Shaping a minibinder against an archaeal putative nucleotidyltransferase

The target, possibly one domain of the full protein: MRRLKNPERIPYWAEIQRYVQDIVRALNPKLIILHGSIARGTFGIGSDVDLFIVAESLPKNPNERLKLLYSLDRTRAPLDPKAYTPTEVLKMLRKGHPLIMDALEDGIVIHADESYLRELMKTFQSAKRKYRRFDRGWIRVEG

The starting binder, 82 residues long: QKEILLAEFREILARYEEYFDEREIEQFLEMFEALLEEGSEDVREELSSLIEEFESGPGDYETFIRVMKALRRLYKAVLRSQ

Modelled complex:
């Protein structure tokens, strides 16, 4: 996982900043990570802007959560946000969920509560010892 | 017609349910149903095309993620048109 450098080289950076400001104001998130092809530098025309968000106060119903995330997007950029609570993120890490594993491995931190990020990365490194990365996923390698 | 597409989508989701919790699966189904009900004929044709693309291809995780991204793009567009 990387810290933000040379943000002007990121596609849709102005739109990302606008959205992040709106998300921070509405949800007070603990973490926002840019991930996927843009974070890896493998993007092309038609790539989504993949955003992984951690926030405490989210609708429990998944469809209402997605509608909330879309309602906060005032841009025309192809933003693809997903949000989870800290408890949900821990469950994802324990089962090696590809979304969180890839985001923490390859992602760029856009916004973070530094204390939260530090503890999350410790948990990620521990979970990572149990899995091996292959093409588009993670496989458990230890019993 | 709509029921056929929904059944095909359920079969696709079943292949990948180990990667997602039941709340995520519920979200995917609700999104697909909303697209079928509220979408134009063009949206329904796109849904059919995406299912055919998945069924005619390798059926791997990357294809599934690409299809799901396309569905989310359609859903976002439908929500904004309302």
């Amino acid at each position: 996982m990387r810290r933000l450098k040379n943000p002007e080289r990121i596609p849709y950076w102005a739109e990302i900043q606008r959205y992040v400001q709106d998300i921070v104001r509405a949800l007070n998130p603990k973490l926002i990570i840019l991930h996927g092809s843009i974070a890896r530098g493998t993007f092309g025309i038609g790539s989504d802007v993949d955003l992984f968000i951690v926030a405490e106060s989210l609708p429990k119903n998944p469809n209402e959560r997605l509608k909330l995330l879309y309602s906060l997007d005032r841009t025309r950029a192809p933003l693809d946000p997903k949000a989870y609570t800290p408890t949900e993120v821990l469950k994802m890490l324990r089962k090696g969920h590809p979304l969180i594993m890839d985001a923490l491995e390859d992602g760029i931190v856009i916004h973070a509560d530094e204390s939260y990020l530090r503890e999350l990365m410790k948990t990620f490194q521990s979970a990572k010892r149990k899995y091996r990365r292959f093409d588009r996923g993670w496989i458990r390698v230890e019993g | 017609q709509k029921e056929i597409l929904l059944a095909e989508f359920r079969e696709i989701l079943a292949r990948y349910e180990e990667y997602f919790d039941e709340r995520e699966i519920e979200q995917f189904l609700e999104m697909f149903e909303a697209l079928l009900e509220e979408g134009s004929e063009d949206v329904r044709e796109e849904l059919s095309s995406l299912i055919e693309e998945f069924e005619s291809g390798p059926g791997d995780y990357e294809t599934f993620i690409r299809v799901m991204k396309a569905l989310r793009r359609l859903y976002k567009a439908v929500l904004r048109s309302q």

The target site combines acidic residues (D48, D50, D73, D80), a helical stretch bearing P62, N63, L66, K67 and Y70, and a patch around Y84, E88, M92 and H97. All structures and binding changes here are computed, not measured. The reference is the best design so far, and residues belong to the binder unless labelled as the target's.

1. Does the R10D, Y16F, Y19L variant gain or lose affinity? Prediction: It loses a great deal. In the reference, R10 and Y16 make no steady target contact, while Y19 rests on target P98 and forms a backbone hydrogen bond with target H97. The variant has no reliable placement, so the cause is unclear.

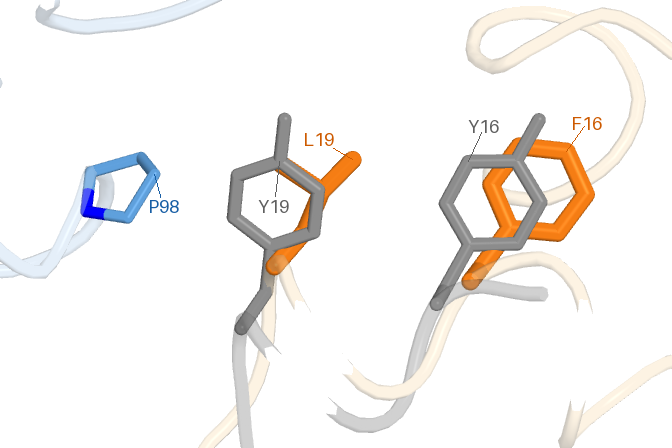
Y19L and Y16F near target P98, with old side chains gray, new ones orange and target residues blue. The close-ups each come from a single predicted structure, whose polar contacts are dashed; the discussion ignores those that don't recur across predictions.

2. Do F20Q, E30L and Y75E hurt binding? Prediction: Yes, badly, and no convincing complex forms. In the reference, F20 lies against target H97, E30 against target N63, and Y75 hydrogen-bonds to target N63 while covering target L66. Trading aromatic rings for polar groups plausibly costs packing.

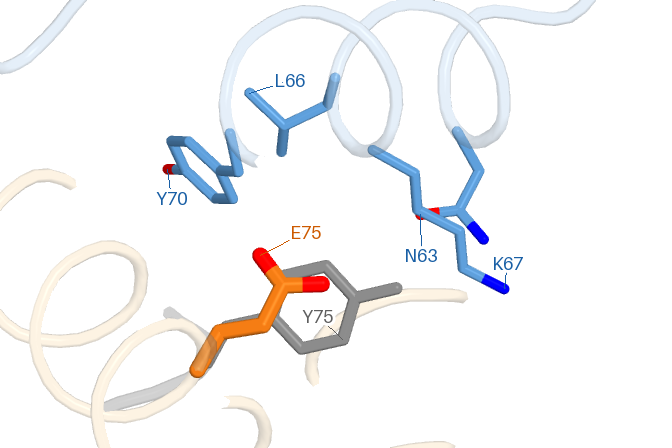
Y75E overlaid on the reference pose, with target N63, L66, K67 and Y70.

3. Do R72Y, R73Y and Y75A make the binder less effective? Prediction: Yes, far less, with no dependable pose. On helix 4, R72 and R73 form salt bridges with target D80 and D48. Tyrosine cannot supply their charge, and alanine removes the Y75 ring, so any of these swaps could contribute.

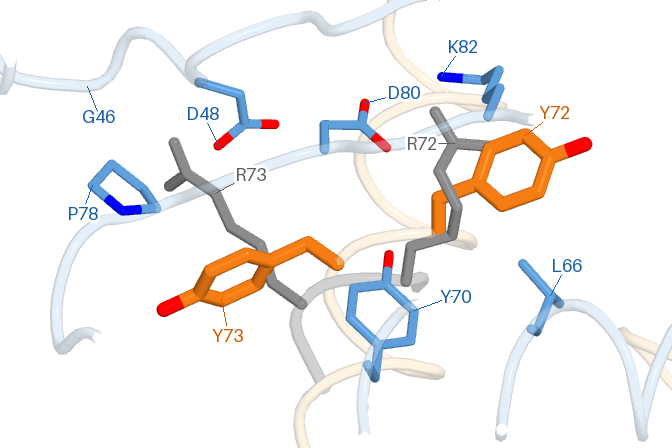
R72Y and R73Y near target D48, D80 and K82.

4. How do F20Q, R73H and R80T alter the interaction? Prediction: It is greatly diminished, and the placement becomes uncertain. R80 pairs with target D73 and hydrogen-bonds to the backbone of target D73 and T75. Threonine and histidine are shorter than arginine and largely uncharged, probably a poor match for acidic partners, though F20Q may also matter.

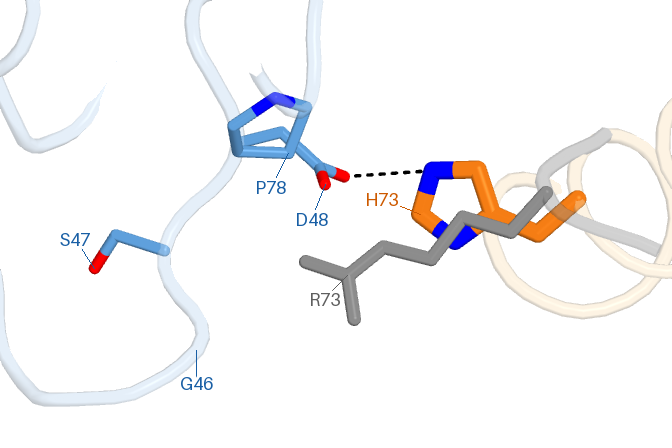
R73H near target G46, S47, D48 and P78.

5. How would a version with E30S, R72D and L79E compare? Prediction: Much lower affinity than the reference, with no settled pose. R72D puts an acid where arginine pairs with target D80, and L79E puts a charge where leucine nestles against target K67 and Y70. Repulsion and lost packing are both plausible.

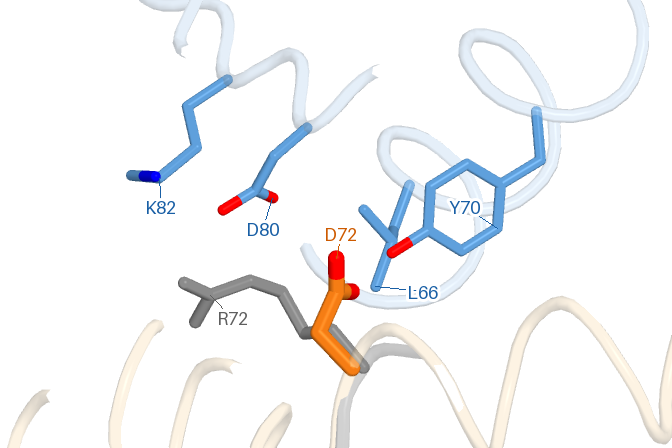
R72D overlaid on the reference pose, with target L66, Y70, D80 and K82.

6. Does the K69R, L79A variant gain or lose affinity? Prediction: It loses heavily and finds no reliable placement. K69 bridges target D48, D50 and D80. Arginine keeps the charge but may fit that cluster poorly; alternatively, alanine at 79 may leave too little side chain for packing.

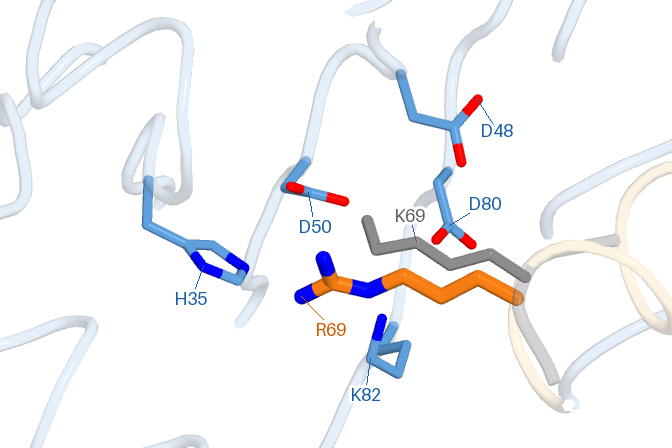
K69R overlaid on the reference pose, with target D48, D50 and D80.

7. Is binding harmed by E24V, E62W and R80H? Prediction: Yes, severely, leaving no credible pose. E24 on helix 2 hydrogen-bonds to target Y84, E62 pairs with target R136, and R80 with target D73. The replacements are ill suited to those polar roles, but their separate costs are unknown.

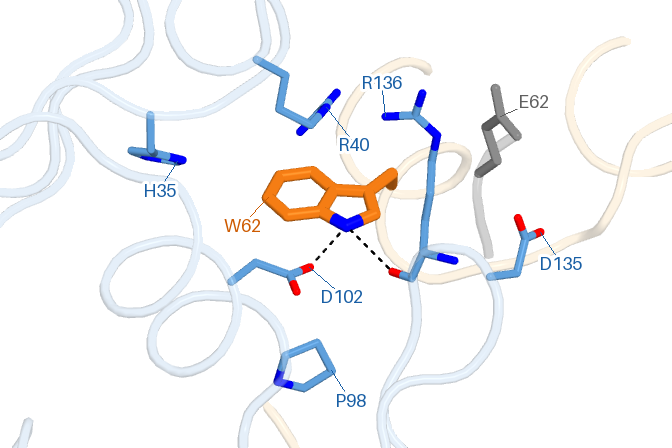
E62W near target P98, D135 and R136.

8. Do Q1G and E30Q make the binder less effective? Prediction: No, it is about equally effective. Position 1 has no steady target contact either way. Q30 still leans on target N63 and adds a hydrogen bond to its backbone, with no clear net benefit. Neither swap is kept.

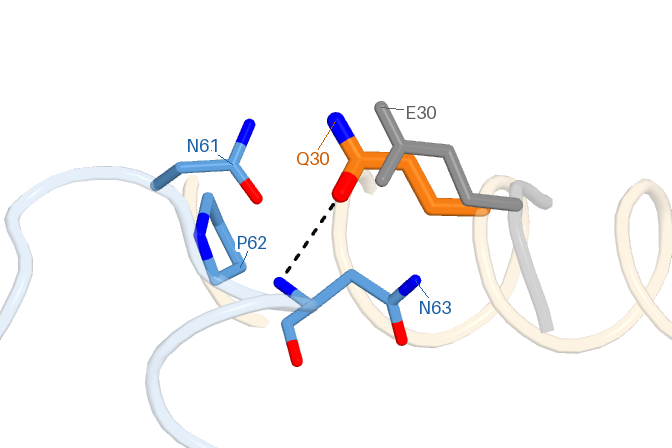
E30Q beside target N61, P62 and N63.

9. What do F20I, M31V and D60T do to the interaction? Prediction: They enhance it. I20 only grazes target K95 and H97, where F20 packs against the histidine. V31 brushes target N63 and L66, T60 makes no steady contact, and K69 loses its bridge to target D80. These contacts do not explain the gain. This variant becomes the reference.

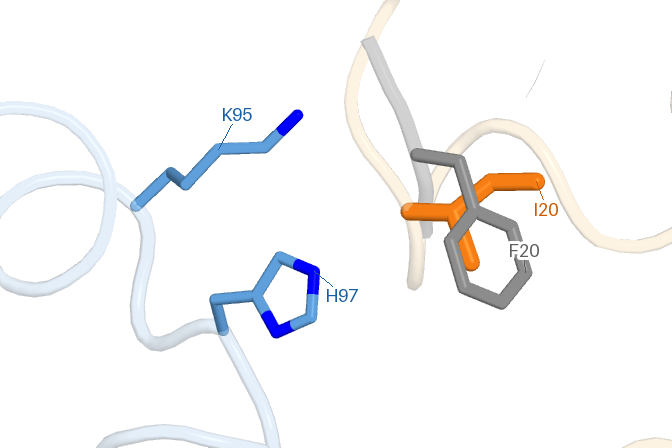
F20I beside target K95 and H97.

10. How would affinity compare with Y19L and E30Q added? Prediction: Higher than the reference. L19 skims target H97 and P98, much as Y19 now does, while Q30 adds a hydrogen bond to the backbone of target N63. Glutamine's amide can donate where glutamate cannot, but variant 8 makes that bond without a clear gain, so credit is uncertain. Both swaps carry forward.

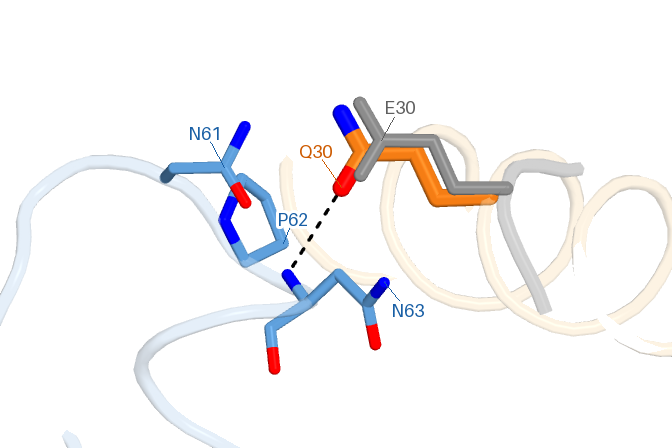
E30Q alongside target N61, P62 and N63.

11. Does the A7R, D21P, S49E variant gain or lose affinity? Prediction: It gains. In the loop before helix 2, D21 hardly reaches the target, whereas P21 packs against target M92 and H97. E24 also moves its hydrogen bond from target H97 to target Y84. Positions 7 and 49 make no steady contact, so proline's nonpolar ring is a plausible, unproven contributor. All three swaps stay.

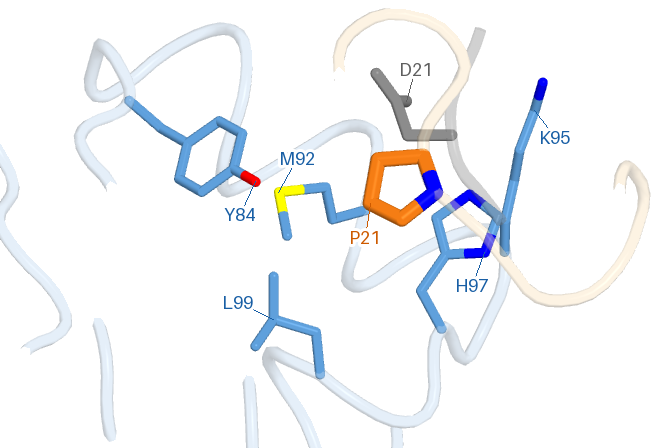
D21P near target M92, K95 and H97.

12. Do E18R and Q30Y hurt binding? Prediction: Yes, greatly. R18 loses the faint contact of E18 with target H97. Y30 still touches target N63 but lacks glutamine's hydrogen bond to its backbone. The binder shifts, pulling P21 off target H97, and new contacts from K69 and R72 apparently fail to compensate.

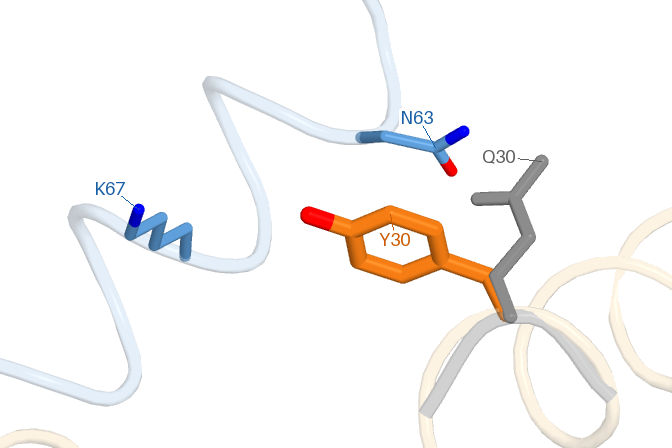
Q30Y with target N63 and K67, the reference overlaid on the variant's pose.

13. Do L19Y, Q30F and K76V make the binder less effective? Prediction: Yes, much less, with no trustworthy pose. L19Y restores the starting residue, and phenylalanine lacks the Q30 amide. K76 lies along target Y70, pairs with target D73 and hydrogen-bonds to the backbone of target L79, a combination that short, uncharged valine is unlikely to reproduce.

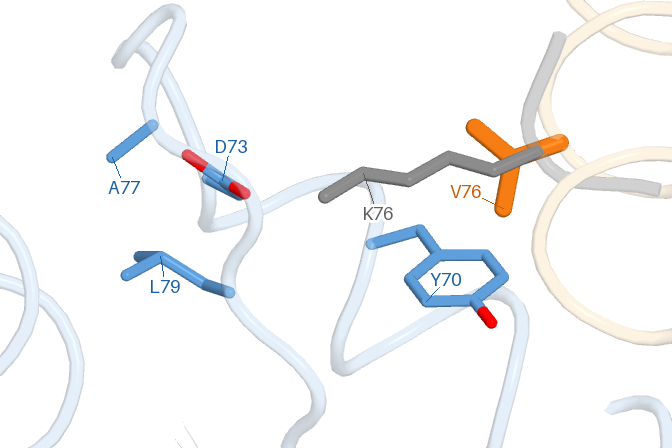
K76V overlaid on the reference pose, with target Y70, D73, A77 and L79.

14. How do R23L and A34E alter the interaction? Prediction: It is enhanced. R23 pairs with target E88 and bonds to the backbone of target K60, but sits near positively charged target R65. L23 instead packs on target Y84 and E88. E34 reaches where alanine does not, hydrogen-bonding to target N63 and pairing with target K67. Relieved repulsion and new contacts may both help. This is the new reference.

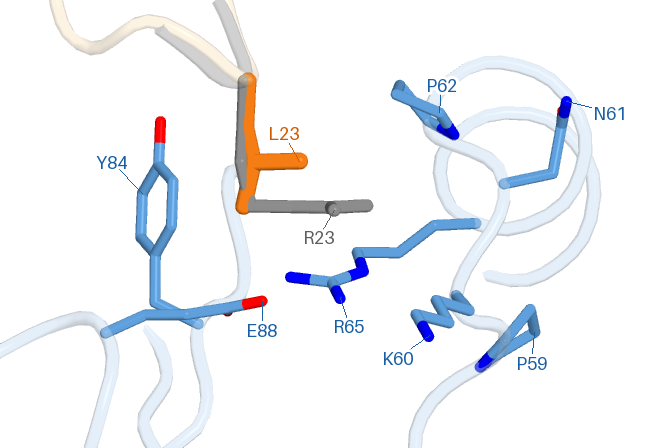
R23L near target K60, R65, Y84 and E88.

15. How would a version with E17K, E18D and E62S compare? Prediction: Roughly unchanged affinity. Position 17 makes no steady contact, and either acid at 18 only grazes target H97. S62 gives up the salt bridge to target R136, suggesting that this pair contributes little. The reference stands.

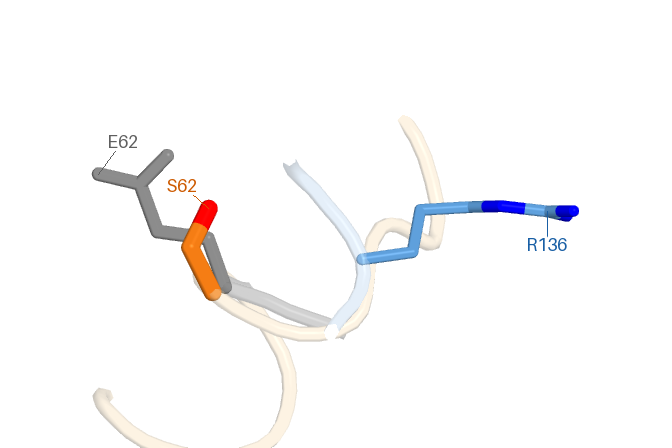
E62S near target R136.

16. Does the E18L, L23S, R80E variant gain or lose affinity? Prediction: It loses affinity. Position 18 remains marginal, while small S23 gives up leucine's packing for light contact with target P62 and Y84. E80 loses arginine's hold on target D73 and T75, plausibly through charge reversal. K69 also lets go of target D48, and K76 of the target L79 backbone.

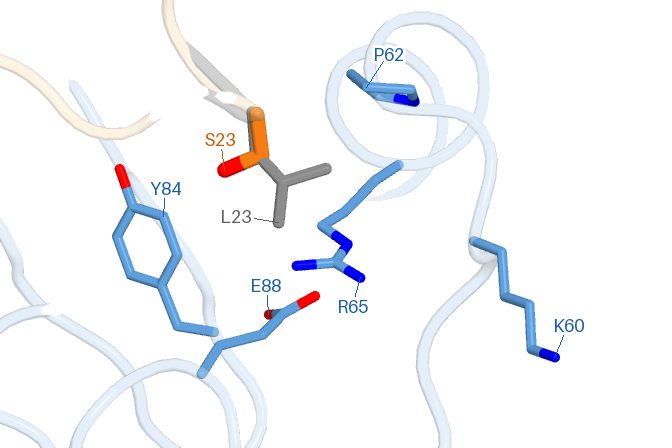
L23S near target P62, Y84 and E88.

17. Is binding hurt by E24D, Q30H and R72K? Prediction: Yes, sharply, and no clear pose emerges. In the reference, E24 hydrogen-bonds to target Y84, Q30 to target N61 and N63, and R72 lies on target L66 while pairing with target D80. The swaps keep charge or polarity, so reach and geometry may matter too.

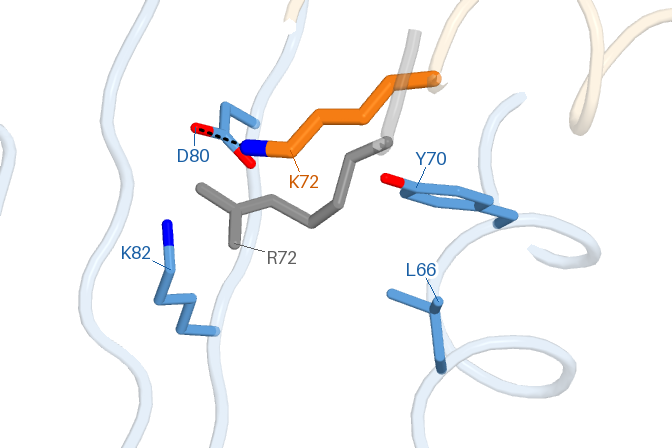
R72K near target L66, Y70, D80 and K82.

18. Do P21S and K76M make the binder less effective? Prediction: Yes, far less, without a convincing placement. Serine lacks the ring that P21 sets against target M92 and H97. Methionine approximates the length of K76 but cannot form its salt bridge to target D73. Either loss could be responsible.

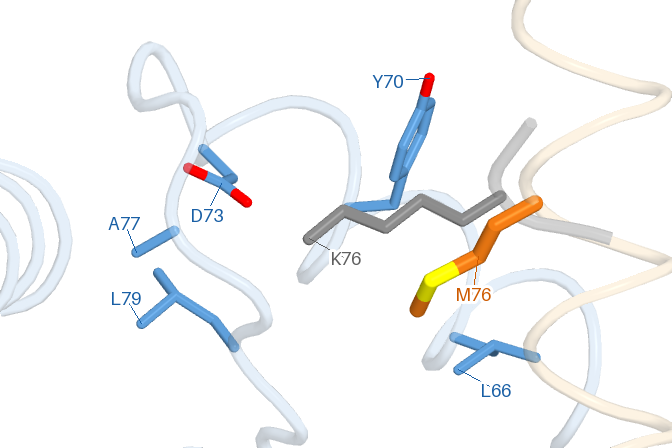
K76M near target Y70, D73 and L79.

The best design is variant 14, predicted to bind far better than the start. It carries A7R, Y19L, F20I, D21P, R23L, E30Q, M31V, A34E, S49E and D60T.

Its sequence: QKEILLREFREILARYEELIPELEIEQFLQVFEELLEEGSEDVREELSELIEEFESGPGTYETFIRVMKALRRLYKAVLRSQ

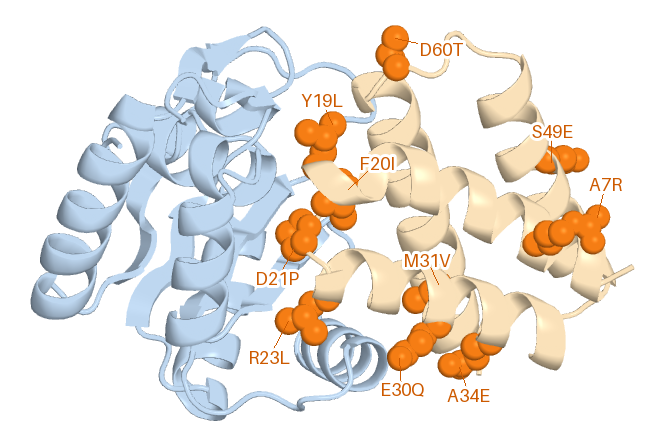
The final complex, target pale blue and binder pale orange, with side chains changed from the start as orange spheres.

What does this target want from a binder? The predictions favor long, positive side chains on helix 4: K69, R72 and R73 facing target D48, D50 and D80, and K76 and R80 facing target D73. Beside them, Y75 and L79 supply packing around target L66 and K67. On the loop and helix 2, the predictions favor nonpolar P21 against target M92 and H97, L23 against target Y84 and E88, glutamate at 24 for target Y84, glutamine at 30 for target N63, and glutamate at 34 for target K67. The E62 salt bridge appears dispensable.

The predictions argue against neutralizing or reversing the positive helix 4 face, shrinking the packing residues, placing a ring at 30, or assuming that lysine and arginine are interchangeable. Because every variant combines swaps, each preference for a single position remains an inference.